Redesigning a Minibinder Against a RinA Family Phage Regulator

The binder covers a largely hydrophobic surface of its target, a RinA family phage transcriptional regulator from Actinomycetes. This surface runs from the target's N-terminal stretch onto neighboring helices and is rich in aromatic side chains. All structures and outcomes here are computed predictions, not measurements, and real binding may differ.

Target: MNDHPIWDYFDYRKAAIGVLQDYATQAVILQQGDGYANELKASLTSIGSPRFDGLPRGNNRHAGEARVCSILDNLDALKARNQKAQAYMDWFNPAWESLSDDDRLVLEVFFLDDLSAEDAAVKVAEHFYVERKTAFAKKQRALARFARLLFGRD

Starting binder, 87 residues: SRAEEIAERIERVLELIAERDPELFRRIAGLTPADLASEDPLEQLQPILFIVRANRNQAADDAPASGVLEHLLAEAEARGLDVDDLR

In silico complex, binder last:
Amino acid sequence: MNDHPIWDYFDYRKAAIGVLQDYATQAVILQQGDGYANELKASLTSIGSPRFDGLPRGNNRHAGEARVCSILDNLDALKARNQKAQAYMDWFNPAWESLSDDDRLVLEVFFLDDLSAEDAAVKVAEHFYVERKTAFAKKQRALARFARLLFGRD
Amino acid sequence: SRAEEIAERIERVLELIAERDPELFRRIAGLTPADLASEDPLEQLQPILFIVRANRNQAADDAPASGVLEHLLAEAEARGLDVDDLR
């Protein structure tokens, strides 16, 4: 592990929070990407069938060529977006799955279940039969362990 | 804001280093334990960019972010990389 001094300047728990907050967006990108790609591929099939209103074949060919180029450009952009989202999940998932069940539950309640911090602390405290102060301490320890899995530092 | 501008320049210096000097990049980056079988610096760059982005909104005092940028610029310059645009 390379311990370059610039890494002493950053807050890795804050970074882990950001990763948790972005998780839902990345999952949606991958889910929507499959559907949108299918719609674009269907549009290419539709272009192969003439949409004539009596126009000459040459004019129809030029309009079809422009439409095909636009669709292919959109498919390339979608591929790039999906590749980034997939790389994110390929990095996120092993770290997430390496957490203990307790740490994962704590982070889910605080960051993924759309609860206020106060409501999340109550829920964690009730689950573990602890005080609210201890629930916040569990949050901090879970973040530190998750940050170490994600970044090699906490 | 100024903190966001400094963070963007840090990202661009890291991208430049990852692209032009993979050996320096690996020394700076520090390998994370998970899934670092890839030797592609651009795949290694992504977790580092999350760290930089998460810290872009520092308080009115930008001193820590300026220090990171200065360290990166100095190391890149010492390796002969052209960083004039990023100062």

At the start, the binder's helix 3 lies across the target's Trp7, Phe10, Tyr88 and Trp91, while helices 2 and 4 meet the target's N-terminal stretch. Each candidate edits the running best, initially this design, and is compared with it.

Candidate 1. Asn55Gln in helix 3 with His71Asp in helix 4 is predicted to bind worse. Asn55 packs on the target's Phe10 and hydrogen-bonds to its Asp11 backbone, while His71 rests on its Ile6. A longer amide or a new charge could disturb these contacts, but the candidate has no reliable pose to show which.

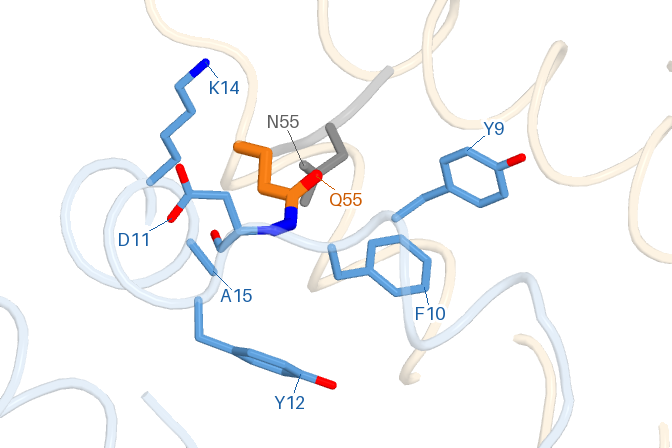
Asn55Gln near target Phe10 and Asp11, with the old side chain gray, the new one orange and target residues blue. Only one of the repeated predictions is pictured each time, with dashes for its possible hydrogen bonds; the discussion ignores those that don't recur across predictions.

Candidate 2. With Leu42Glu and Ile48Val, both in helix 3, predicted affinity increases. Position 42 makes no lasting target contact either way, and valine keeps the packing of Ile48 on the target's Trp7 despite being a carbon smaller. The contacts do not explain the gain. Both edits enter the running best.

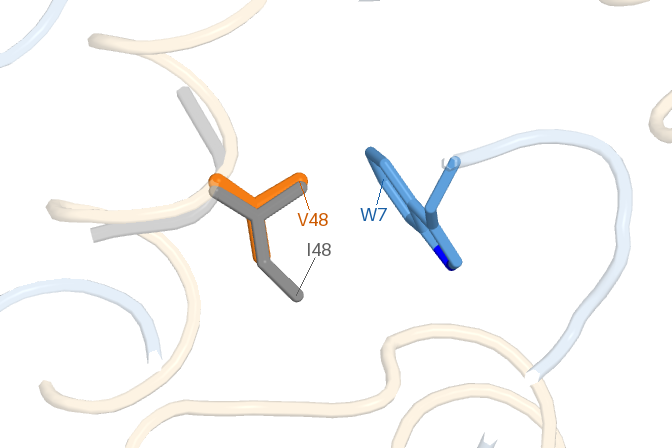
Ile48Val beside target Trp7.

Candidate 3. Leu14Lys, Phe50Tyr and Val68Ile, in helices 1, 3 and 4, together underperform in silico. In the running best, Leu14 grazes the target's Trp7, Phe50 lies against its Gly18, Val19, Asp22 and Tyr88, and Val68 meets its Ile6 and Tyr9. Added charge, a hydroxyl or extra bulk could each be costly, and no dependable pose emerges to separate them.

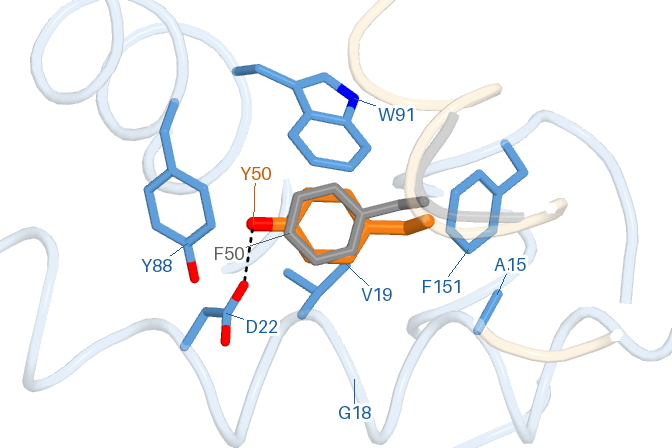
Phe50Tyr among target Gly18, Val19, Asp22, Tyr88 and Trp91.

Candidate 4. Ile28Ser, in helix 2, is computed to be strongly unfavorable. Ile28 packs on the target's His4 and makes a backbone hydrogen bond to its Trp7; with serine, the binder's placement becomes uncertain. Serine retains the backbone atoms, so the likely loss is the hydrophobic bulk that seats this part of the binder.

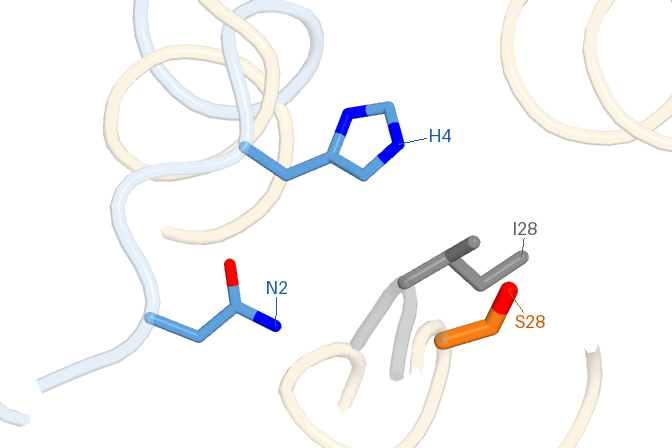
Ile28Ser near target Asn2 and His4, laid onto the earlier pose.

Candidate 5. Predicted affinity drops sharply with Asn55Val and Gly67Ala. Asn55 packs on the target's Phe10 and Asp11 and hydrogen-bonds to the latter's backbone, which a valine side chain cannot do. Gly67, in helix 4, has no consistent target contact. The pair yields no trustworthy pose, and the cost cannot be divided between them.

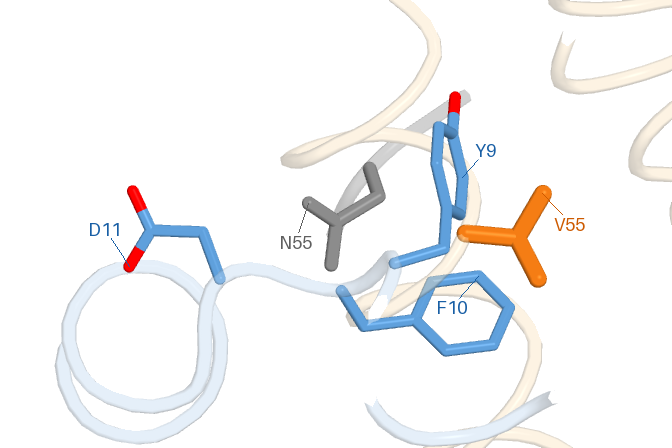
Asn55Val near target Tyr9, Phe10 and Asp11, laid onto the earlier pose.

Candidate 6. The combination of Leu14Thr, Gln46Asn and Leu72Gln is predicted to bind much worse. Leu14 brushes the target's Trp7, Gln46 in helix 3 leans on its Tyr88, and Leu72 in helix 4 covers its Ile6. No clear binding mode remains. Making the leucines polar may weaken the interface or the binder's own fold, and asparagine may be too short to reach Tyr88.

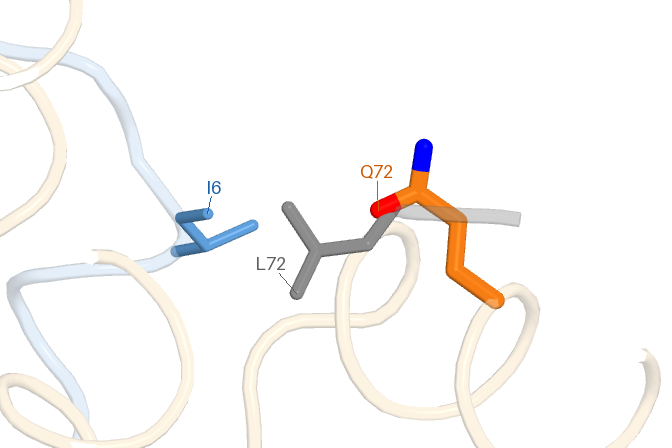
Leu72Gln beside target Ile6, laid onto the earlier pose.

Candidate 7. Asn55Val alone is computed to be unfavorable, though less so than when paired with Gly67Ala. The pose is again unresolved. In this version of the interface, the asparagine's hydrogen bond to the target's Asp11 backbone plausibly helps hold helix 3 in place.

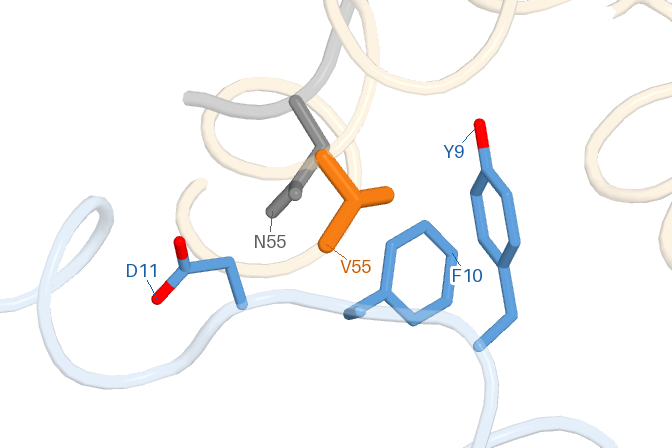
Asn55Val beside target Phe10 and Asp11, laid onto the earlier pose.

Candidate 8. Asn55Val with Val68Met underperforms badly in silico. Besides removing the asparagine's amide, it puts a longer, flexible side chain where Val68 meets the target's Ile6 and Tyr9. The drop exceeds that of Asn55Val alone, suggesting that methionine adds a cost in this setting, though there is no firm pose to inspect.

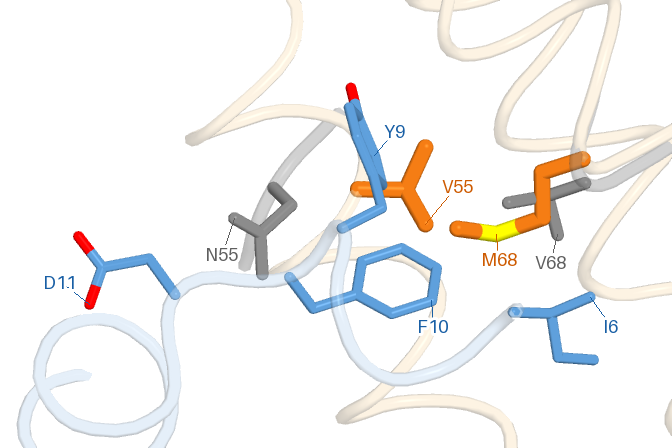
Val68Met and Asn55Val near target Ile6, Tyr9, Phe10 and Asp11, laid onto the earlier pose.

Candidate 9. Gln58Arg in helix 3 and Glu75Leu in helix 4 bring a large decrease in predicted affinity. Gln58 only skims the target's Asp11 and Lys14, as Glu75 does its His4, and the candidate cannot be placed reliably. Arginine might be repelled by Lys14, but such light contacts explain little of so large a loss.

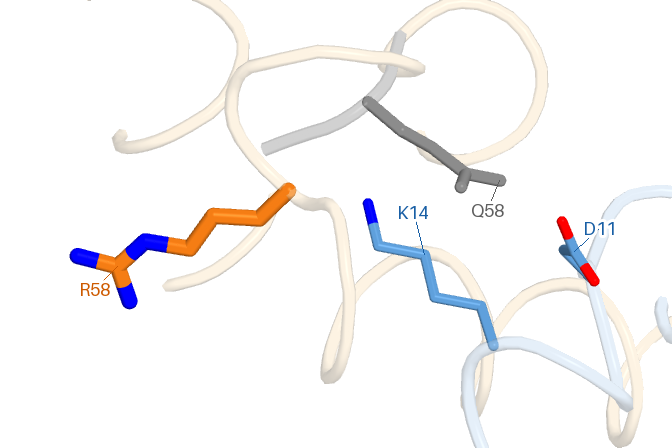
Gln58Arg near target Asp11 and Lys14, laid onto the earlier pose.

Candidate 10. Arg56Ile in helix 3 with Leu73Glu in helix 4 outperforms the running best in silico. Arg56 has no stable target contact, whereas isoleucine packs on the target's Phe10; position 73 stays out of the interface. The pose also shifts. The binder's Phe50 leaves target Val19 and gains Lys84 and Ala87, while the binder's Ile51 trades target Phe10 and Tyr12 for Trp91. Hydrophobic cover for Phe10 is a plausible benefit, although neither edit is tested alone. Both are carried forward.

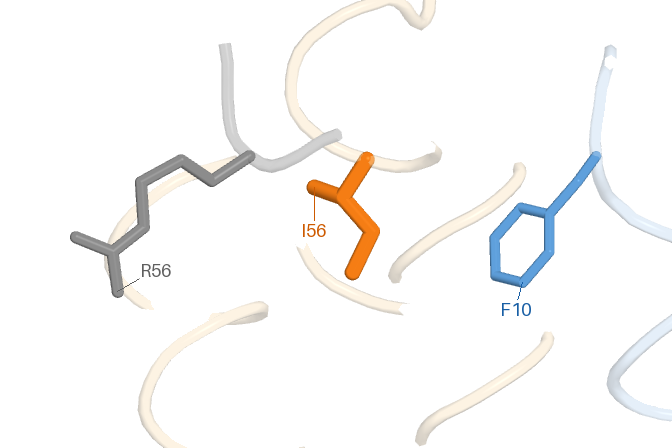
Arg56Ile beside target Phe10, with the old binder laid onto the new pose.

Candidate 11. On its own, Val68Met is predicted to bind worse. Methionine keeps valine's contacts with the target's Ile6 and Phe10 but exchanges Tyr9 for Trp7. In helix 3, Gln58 gains a hydrogen bond to target Gln21, while Ala54, Asn55 and Gln58 lose their packing on target Phe151, Tyr12 and Ala15, respectively. Here the longer side chain may unsettle the neighboring helix.

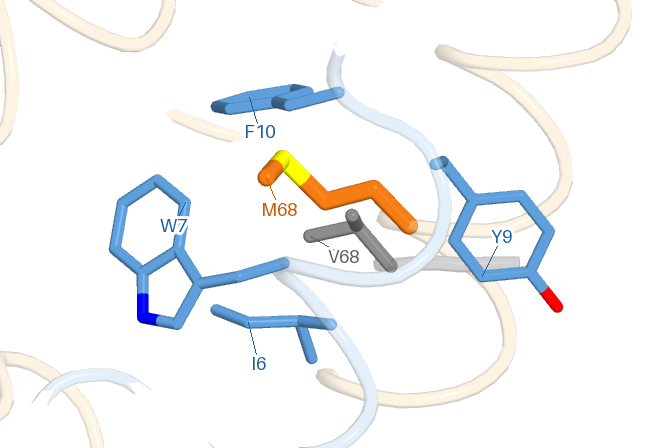
Val68Met among target Ile6, Trp7, Tyr9 and Phe10.

Candidate 12. Gly67Ala by itself is computed to be favorable. Glycine scarcely reaches the target's Tyr9, whereas alanine's methyl group packs against it. Alanine also suits a helix better, so it may steady helix 4 while filling a small gap. The edit joins the running best, having earlier been part of an unfavorable pair in a different setting.

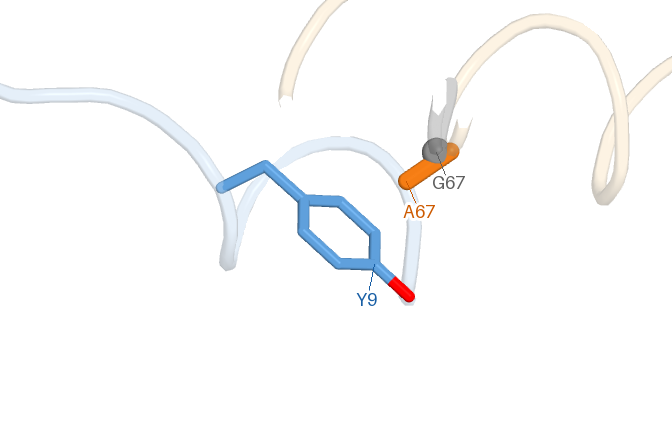
Gly67Ala beside target Tyr9.

Candidate 13. Predicted affinity decreases with Asp35Tyr, Val48Ala and His71Arg. Tyr35, in a loop, gains packing and hydrogen bonding with the target's Trp91, and Ala48 still touches its Trp7. His71 packs on target Pro5, Ile6 and Tyr9 and hydrogen-bonds to Tyr9. Arginine keeps only the Tyr9 packing and reaches toward target Asn2 and His4, bonding to their backbone. The binder's Ile28 rearranges its backbone bonding and leaves target His4, and Asn55 leaves target Tyr12. The new contacts apparently fail to repay the lost ones.

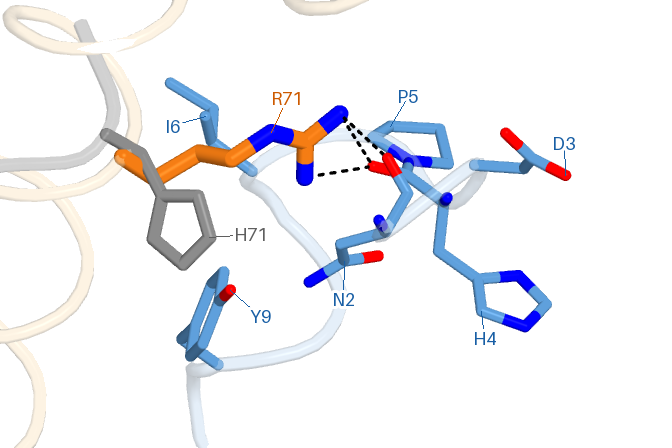
His71Arg near target Asn2, His4, Pro5, Ile6 and Tyr9.

Candidate 14. Arg27Lys in helix 2 with Gln58Asp is computed to be highly unfavorable. Arg27 has only a glancing contact with the target's His4, while Gln58 now packs along its Lys14, Ala15 and Gly18. Short, charged aspartate may cover that patch poorly despite the nearby lysine. With the pose uncertain and the edits paired, this remains a guess.

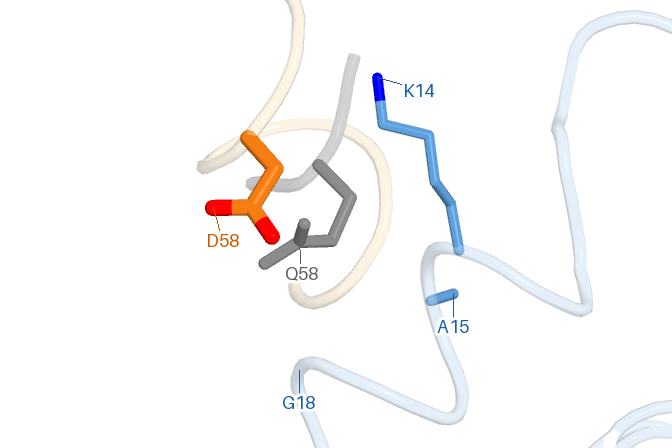
Gln58Asp near target Lys14, Ala15 and Gly18, laid onto the earlier pose.

Candidate 15. Together, Ala37Asp, Val68Met and His71Asp are predicted to bind better. Loop position 37 makes no regular target contact before or after. Met68 again exchanges the target's Tyr9 for Trp7, while Asp71 preserves histidine's packing and hydrogen bond with Tyr9 but gives up target Pro5 and Ile6. The binder's Ile28 gains packing on target Trp7, and its Leu72 leaves target Ile6. Methionine was unfavorable alone, so it may need Ala67 or the smaller Asp71 to make its reach useful. No single edit can claim the gain, and all three are kept.

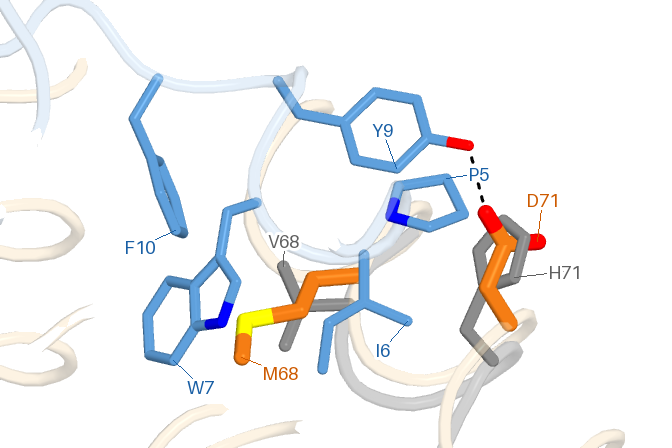
Val68Met and His71Asp among target Pro5, Ile6, Trp7, Tyr9 and Phe10.

Candidate 16. A steep fall in predicted affinity follows Glu43Gln, Asn55Val and Asp85Ala. Glu43 in helix 3 and Asp85 in a loop have no persistent target contacts, while Asn55 now packs on the target's Phe10, Tyr12 and Ala15 without its earlier hydrogen bond. No convincing pose is found, leaving the cause open.

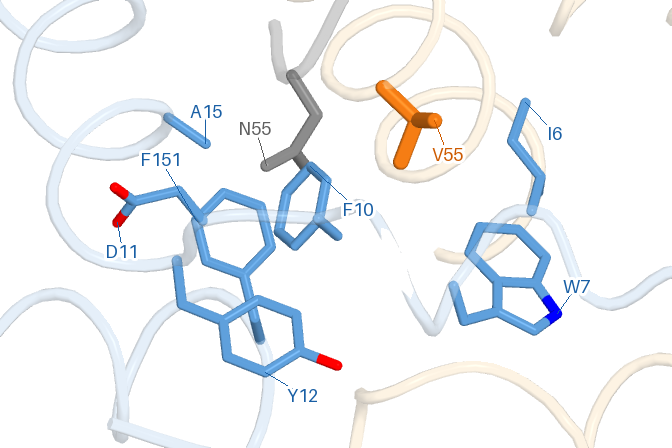
Asn55Val near target Phe10, Tyr12 and Ala15.

Candidate 17. Glu43Gln, Asn55Val and Ser66Ala leave predicted affinity about unchanged. Position 43 and position 66, in helix 4, remain out of contact, and Val55 holds the target's Phe10 and Tyr12 while losing Ala15. Valine is therefore tolerable in this setting, perhaps because there is no longer a hydrogen bond to lose. The contrast with candidate 16 suggests that Asp85Ala hurts, Ser66Ala compensates, or both. The running best stays as it is.

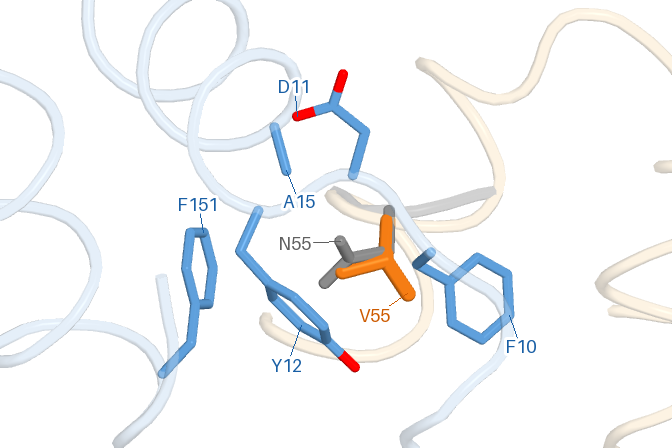
Asn55Val beside target Phe10, Tyr12 and Ala15.

The best design overall is candidate 15, which has a confidently modelled interface and is predicted to bind far better than the start. It carries Ala37Asp, Leu42Glu, Ile48Val, Arg56Ile, Gly67Ala, Val68Met, His71Asp and Leu73Glu.

Final binder: SRAEEIAERIERVLELIAERDPELFRRIAGLTPADLDSEDPEEQLQPVLFIVRANINQAADDAPASAMLEDLEAEAEARGLDVDDLR

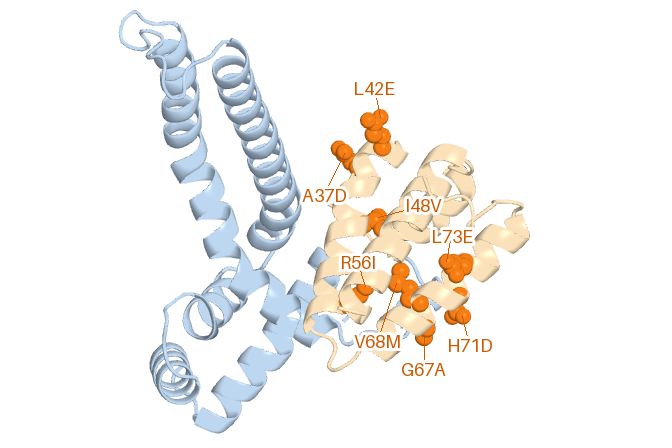
The final complex, with the target pale blue, the binder pale orange and side chains that differ from the start as orange spheres.

For this target, the predictions favor hydrophobic cover over its aromatic residues. The binder's Ile28, Val48, Ile51, Val52 and Met68 surround target Trp7, and Ile56 and Met68 cover target Phe10. Pro47, Phe50 and Ile51 meet target Trp91, with Phe50 also reaching Tyr88. Target Tyr9 suits a small alanine at binder position 67 and a hydrogen-bonding partner at 71, and methionine at 68 is favored only alongside other edits. At the rim, the predictions support keeping the neutral amides Asn55 and Gln58, along with Glu75, which hydrogen-bonds to target His4.

The clearest edit to avoid is a small polar residue in place of Ile28. Polar replacements for Leu14 and Leu72, and charges at 58, also appear only in unfavorable candidates, though always with other edits. Valine at 55 never brings a predicted gain, and its cost depends on the rest of the binder.